The target is a CARDB domain-containing protein, possibly a single domain of it.

Target sequence: MTVTGVQRAQTGGLHAVVVTIVNTGLDTASYAVQVDFTDTSGKAVDSAVVGVEGLPAGDKAQPIAFSRAPADQTLLPVVVKAVRF

Starting nanobody, numbered sequentially rather than by an antibody scheme: QVQLVESGGGSVQAGGSLRLSCAASGSTISRYNMAWFRQAPGKGREGVAVIVGFPFYADAVKGRFTISQDNAKNTLYLQMNSLKPEDTAMYYCAARKRGKIYSGALDPEFIDYWGQGTQVTVSS

Computed backbone of the complex, before any changes:
């Protein structure tokens, strides 16, 4: 069972990335994922936590992580922690 | 359904410590994602810490505050160390129902239940 996938989407005022969570296990489970938005030096400028509660076996969810940092700032999203519980 | 009552607030000098408690009744806290929020005068409520499978903290408190819960006592805690005047605020216990997709664990719009708050004042 794994948590996979981060896609970046940029809106006029917000950084946004899609986090794809797939329950590859046999039981219903919950997931939480921390995404850091990092600048070009590798420093985390902002962070968000997204997730899904009670995801059935075999299902997926695609929560969106947002950053309020200025949209014209270049930020690279990094998944820094993912927990199944 | 769940009722939340905070305690442990008070006045302390900068550099001091406080431990906040949130007693829950009407439901077990294990059914929720439990969090602490705070509101300084003239500002909106901001997230401080949440437990969503792991503890997650706002940058301003990381390394100084520790969120924990004791399911047997149905109680949520916030240990606040190295307090600064900027930590002065009304602190709220918060609960979000499990079983939701969420996109901001520290966003107040996703909170289902709030306590009444306990005041923390940090003097210089």
């Amino acid at each position: 069972m794994t948590v996979t996938g981060v896609q970046r989407a940029q809106t006029g005022g917000l950084h946004a990335v899609v986090v794809t969570i797939v329950n590859t296990g046999l039981d219903t489970a919950s997931y939480a994922v921390q995404v850091d938005f990092t600048d070009t030096s590798g420093k985390a400028v902002d962070s968000a936590v997204v997730g899904v509660e009670g995801l059935p076996a075999g299902d997926k969810a695609q929560p969106i992580a947002f950053s309020r940092a200025p949209a014209d700032q270049t930020l690279l999203p990094v998944v820094v922690k993912a927990v199944r519980f | 359904q769940v009722q939340l009552v905070e305690s442990g607030g008070g006045s302390v000098q900068a550099g001091g410590s406080l431990r906040l408690s949130c007693a829950a009744s009407g439901s077990t806290i294990s059914r929720y994602n439990m969090a602490w929020f705070r509101q300084a005068p003239g500002k909106g409520r901001e997230g401080v810490a949440v437990i969503v499978g792991f503890p997650f903290y706002a940058d301003a408190v990381k390394g100084r505050f520790t969120i924990s819960q004791d399911n047997a006592k149905n109680t949520l805690y916030l240990q606040m160390n190295s307090l600064k005047p900027e930590d002065t605020a009304m602190y709220y216990c918060a609960a979000r129902k499990r079983g939701k997709i969420y996109s901001g664990a520290l966003d107040p719009e996703f909170i289902d239940y709030w306590g009444q708050g306990t005041q923390v004042t940090v003097s210089s």

All structures and binding outcomes here come from computational prediction, not measurement.

## Mutant 1: position 103

The first mutation is S to L at position 103, in the binder's CDR3, where serine hydrogen bonds to the backbone of target I64. After this change, the binder is predicted to bind more loosely. The model cannot place the mutant reliably, but losing a hydroxyl and adding bulk may both count against it. The starting nanobody remains the parent, the best design so far.

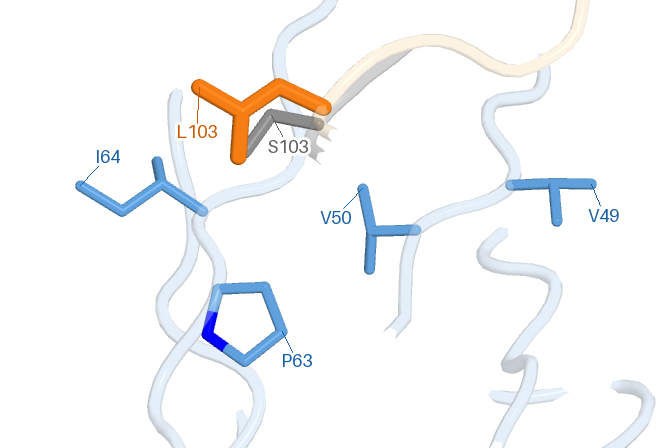
S to L at position 103 near target V49, V50, P63 and I64, with the old side chain gray, the new one orange and target residues blue. Dashes in these pictures mark polar contacts in a single prediction; a bond that most other predictions lack is treated as absent in the text.

## Mutant 2: position 96

Next comes R to F at position 96, a CDR3 residue with no stable target contact. Our model suggests that this hinders recognition of the target, and it finds no convincing binding mode. Contacts do not explain the loss, though arginine may help shape the loop. R96 stays.

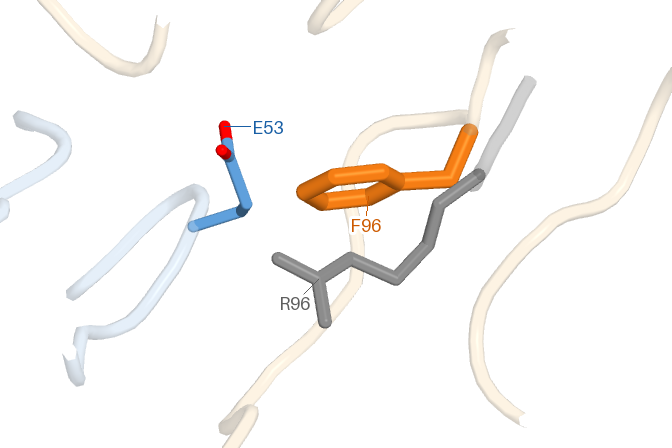
R to F at position 96, with target E53.

## Mutant 3: position 56

In CDR2, F to Y at position 56 alters a ring that rests on target Q34, S47 and V49. Applied to the parent, the mutation is predicted to be binding-neutral. Tyrosine still lies against Q34 and V49, but now meets S47 through a hydrogen bond to its backbone. That bond may only repay the cost of taking a hydroxyl out of water. The parent is unchanged.

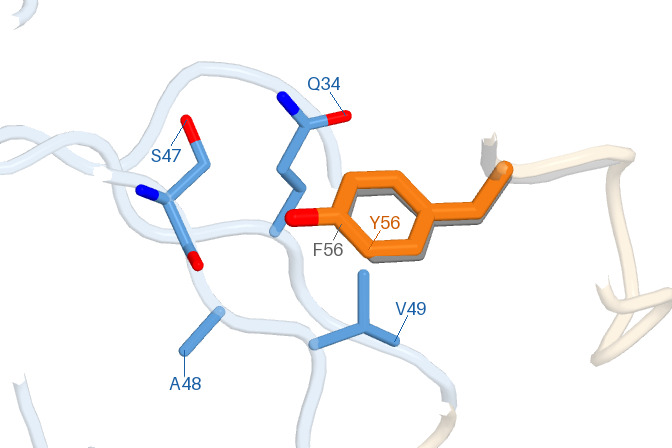
F to Y at position 56, with target Q34, S47, A48 and V49.

## Mutant 4: position 98

R to I at position 98 replaces a CDR3 arginine that leans on target E53 and forms a salt bridge with it. After this mutation, the binder is expected to bind more loosely. Its placement is uncertain, but isoleucine cannot pair with a carboxylate, which probably accounts for the loss. R98 is retained.

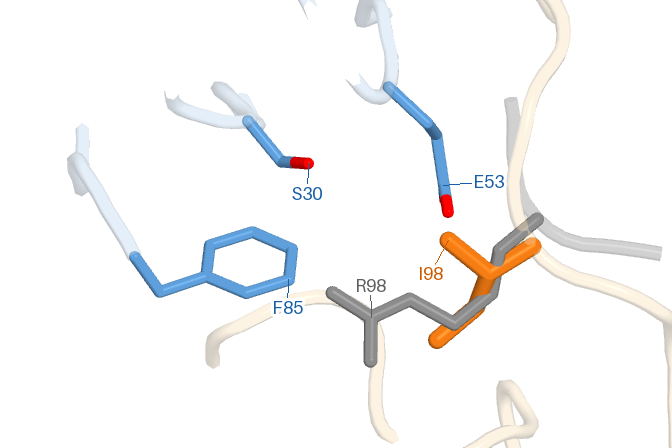
R to I at position 98, with target S30, E53 and F85.

## Mutant 5: position 33

The CDR1 mutation N to R at position 33 replaces an asparagine that hydrogen bonds to target E53. Our model suggests that it enhances recognition of the target. Arginine lies against E53 and forms a salt bridge, so the gain plausibly comes from swapping a neutral partner for a charged one. This mutant becomes the parent.

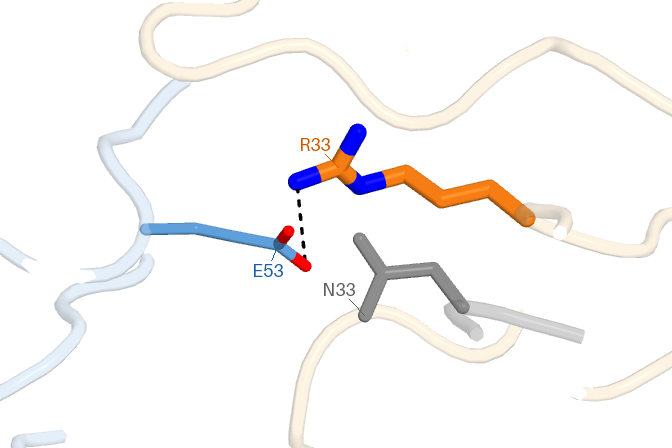
N to R at position 33, with target E53.

## Mutant 6: positions 52 and 53

This mutant combines V to A at position 52 with G to E at position 53, both in CDR2. The valine contacts target A32, and the glycine grazes target F85. Together, the mutations are predicted to disfavor binding strongly, and no dependable complex emerges. Lost packing or a charge beside a nonpolar patch could be responsible, and the pair cannot tell us which. Neither is kept.

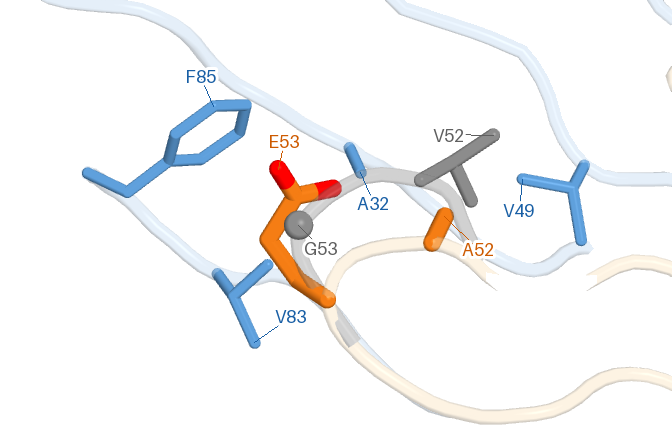
V to A at position 52 and G to E at position 53, with target A32, V49, V83 and F85.

## Mutant 7: positions 103 and 110

Here S to Q at position 103 accompanies F to I at position 110, in CDR3. The serine bonds to the backbone of target I64, while the phenylalanine has no persistent target contact. After both changes, the binder is predicted to bind more loosely.

Glutamine keeps the hydrogen bond and presses against target V50, P63 and I64, while the new isoleucine stays clear of the target. Binder Y102 gains contact with target E53, but binder I101 loses target A61. As with leucine, a larger residue at 103 may crowd the loop, although the change at 110 could also be responsible. The parent stands.

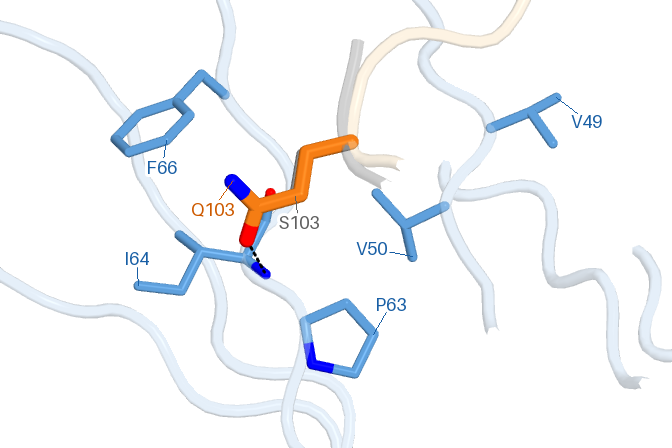
S to Q at position 103, with target V49, V50, P63, I64 and F66.

## Mutant 8: position 101

I to R at position 101 replaces a CDR3 side chain nestled against target V52, A61 and P63. Our model suggests that this hinders recognition of the target. Arginine holds on to V52 alone, probably because a long, charged side chain fits this nonpolar patch poorly. I101 stays.

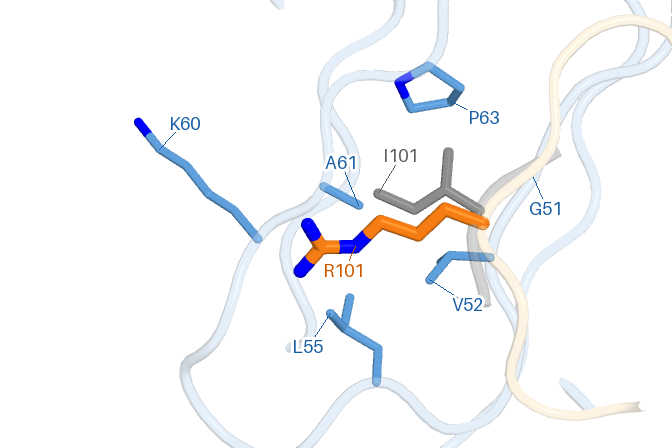
I to R at position 101, with target G51, V52, L55, K60, A61 and P63.

## Mutant 9: positions 53 and 105

G to V at position 53, in CDR2, is paired with A to L at position 105, in CDR3. The glycine only brushes target F85, and the alanine touches target V49 and shares a backbone hydrogen bond with it. Applied to the parent, the pair is predicted to favor binding.

The new valine sits against F85, and leucine keeps both interactions with V49. Binder V50 now reaches target V49, binder V52 reaches target F85, and the backbone of binder P55 bonds to target K81. Binder R33, F54 and F56 lose packing against target E53, A32 and S47, respectively. Greater burial of nonpolar surface may explain the gain, but this mutant alone cannot apportion the credit. Both mutations enter the parent.

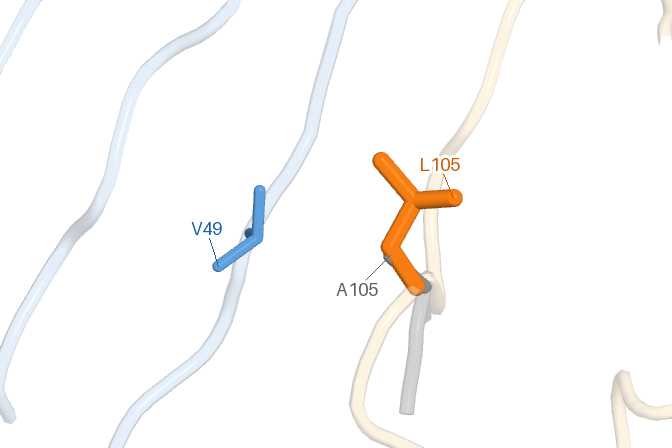
A to L at position 105, with target V49.

## Mutant 10: positions 102 and 107

Y to K at position 102 comes with D to E at position 107, both in CDR3. The tyrosine lies along target G51 and E53, bonding backbone to backbone with G51 and also hydrogen bonding to E53. The aspartate touches target F66 and forms a salt bridge with target R68. After these mutations, the binder is expected to bind far more loosely, and the model settles on no clear arrangement. Losing the ring or lengthening the acid could each disturb the fit. Both are discarded.

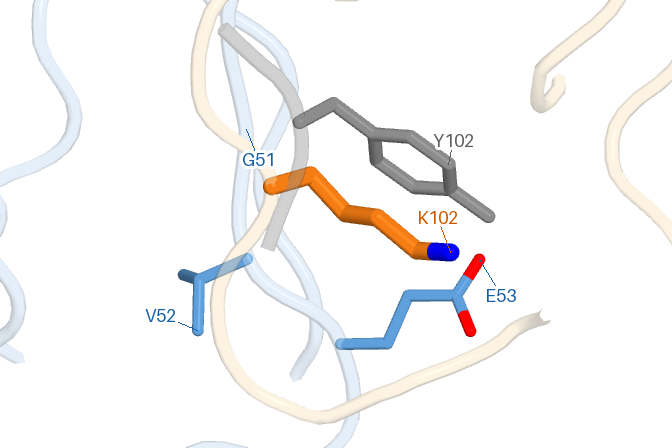
Y to K at position 102, with target G51, V52 and E53.

## Mutant 11: position 105

L to A at position 105 reverts the binder leucine that contacts target V49 and bonds to its backbone. Our model suggests that this severely hinders recognition of the target.

Alanine still touches V49, but the backbone bond disappears and the binder shifts. The contacts that binder V50, V52 and P55 gained in mutant 9 vanish, while binder F56 picks up target S47 and A48, and binder Y102 picks up target V50. Leucine therefore appears important to that earlier gain, perhaps by seating the loop firmly when position 53 is valine. L105 stays.

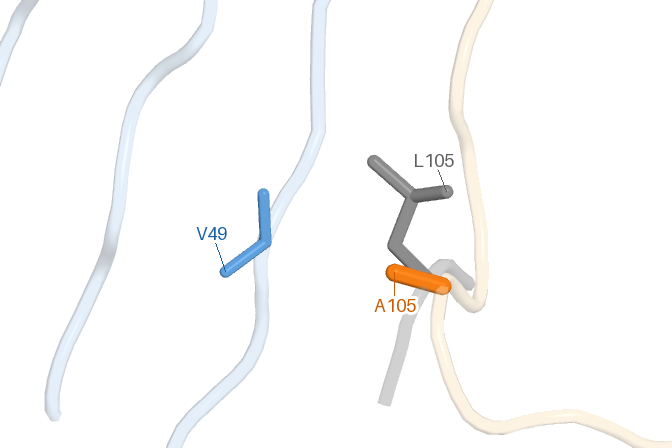
L to A at position 105, with target V49.

## Mutant 12: position 99

G to H at position 99 adds a side chain where CDR3 just skims target E53. Applied to the parent, it is predicted to favor binding.

Histidine itself hardly reaches E53, so direct contact does not explain the gain. Binder V53, F54 and F56 gain packing against target V83, V49 and S47, respectively, while the contacts that binder V50, V52 and P55 acquired in mutant 9 drop away. Replacing a flexible glycine may steady the loop and adjust how the binder sits. This is the new parent.

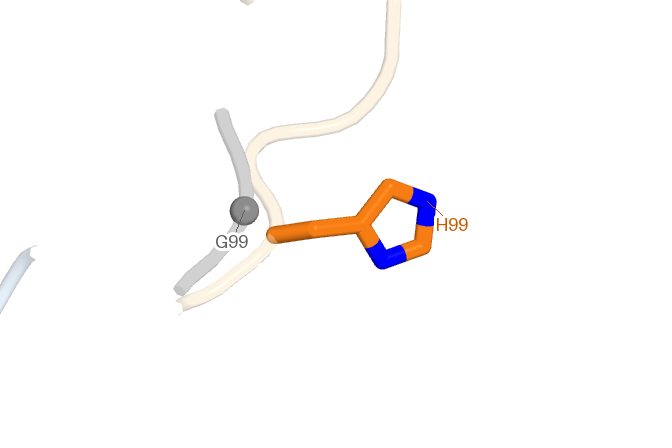
G to H at position 99, with no target residue close enough to be drawn.

## Mutant 13: position 101

I to R at position 101 is now tested in the current parent, whose isoleucine still contacts target V52, A61 and P63. After the mutation, the binder is predicted to bind far more loosely.

Arginine again keeps only V52, and this time the binder moves. Binder V53 loses target V83, and binder F54 loses target V49 and K81. Binder V52, P55 and F56 gain contacts with target F85, K81 and A32, respectively, apparently without compensating. The isoleucine seems to serve as a nonpolar anchor, and it is retained.

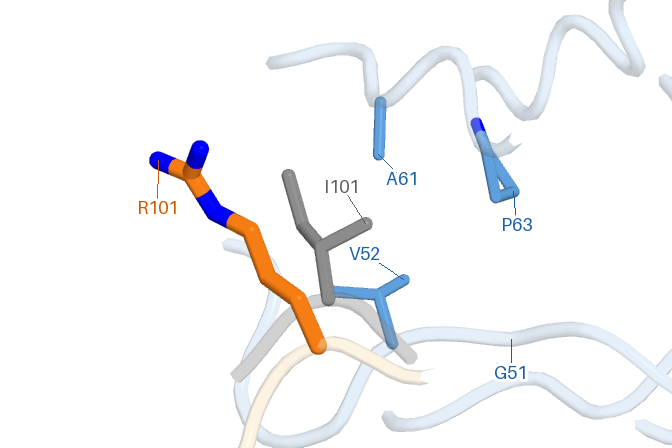
I to R at position 101, with target G51, V52, A61 and P63.

## Mutant 14: position 53

V to A at position 53 trims the binder valine lying against target V83 and F85. Our model suggests that this has little effect on recognition of the target. Alanine reaches both residues, so a methyl group appears sufficient. The parent keeps valine.

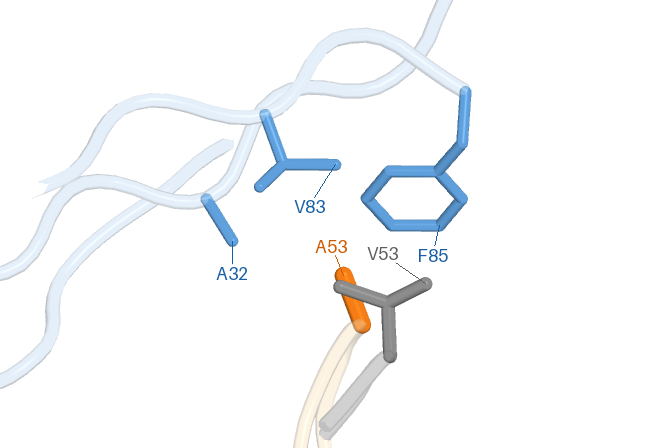
V to A at position 53, with target A32, V83 and F85.

## Mutant 15: position 56

F to L at position 56 removes the binder ring that spans target Q34, S47, A48 and V49. Applied to the parent, it is predicted to disfavor binding strongly, leaving no trustworthy model of the complex. Since tyrosine is tolerated in an earlier parent, this strand surface probably needs a broad, flat ring rather than just a hydrophobic group. F56 stays.

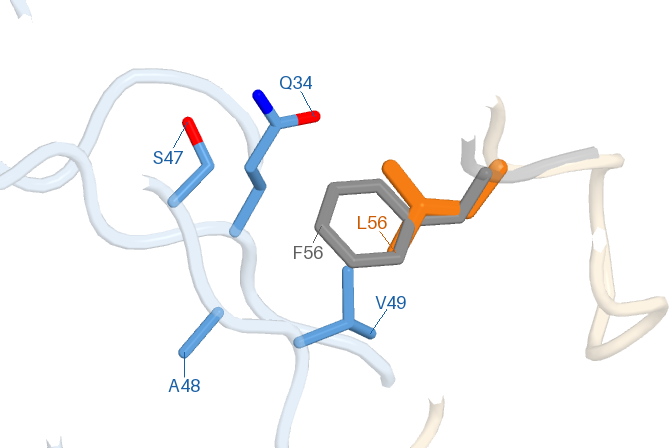
F to L at position 56, with target Q34, S47, A48 and V49.

## Mutant 16: position 109

E to D at position 109 shortens a CDR3 acid that makes only glancing contact with target R68. After this mutation, the binder is expected to bind about as before. Aspartate forms a salt bridge with R68, but this may add little because binder D107 already pairs with that arginine. The mutation is not carried forward.

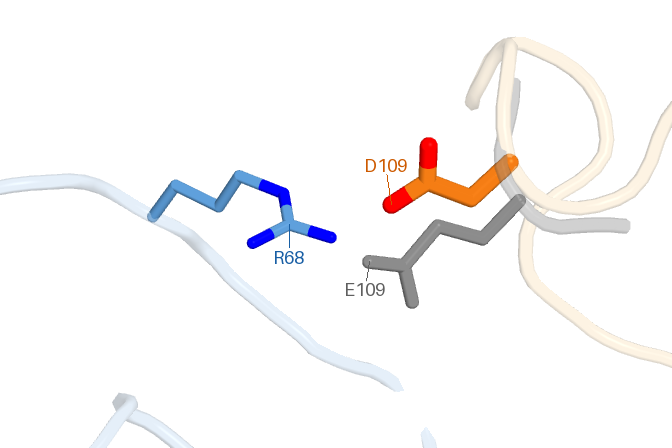
E to D at position 109, with target R68.

## What the predictions favor

The best design is mutant 12, which carries N to R at position 33, G to V at position 53, G to H at position 99 and A to L at position 105. It is predicted to bind far better than the starting nanobody, with moderate confidence in the modelled interface.

Final sequence: QVQLVESGGGSVQAGGSLRLSCAASGSTISRYRMAWFRQAPGKGREGVAVIVVFPFYADAVKGRFTISQDNAKNTLYLQMNSLKPEDTAMYYCAARKRHKIYSGLLDPEFIDYWGQGTQVTVSS

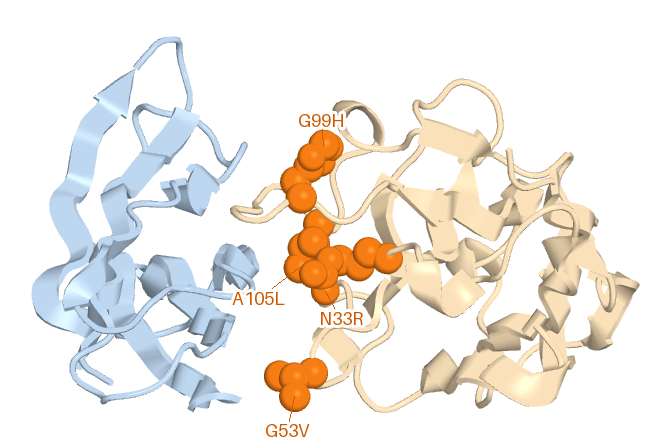
The final complex, with the target pale blue, the binder pale orange and side chains that differ from the start shown as orange spheres.

The predictions favor a binder that covers the target's strands with nonpolar side chains. That means an aromatic ring at 56 over target Q34 and S47 to V49, isoleucine at 101 against target V52, A61 and P63, and leucine at 105 on target V49. Valine or alanine suffices at 53, beside target V83 and F85. Binder F54 and Y102 also contribute broad contacts, with Y102 pairing along the backbone of target G51, though neither is tested alone.

Around this core, the model prefers complementary charges: arginines at 33 and 98 for target E53, with binder D107 facing target R68. It also favors histidine over glycine at 99, arginine over phenylalanine at 96, and keeping serine at 103. The changes to avoid are a positive charge at 101, loss of the ring at 56, loss of the charge at 98, a bulky hydrophobe at 103 and shrinking 105 to alanine.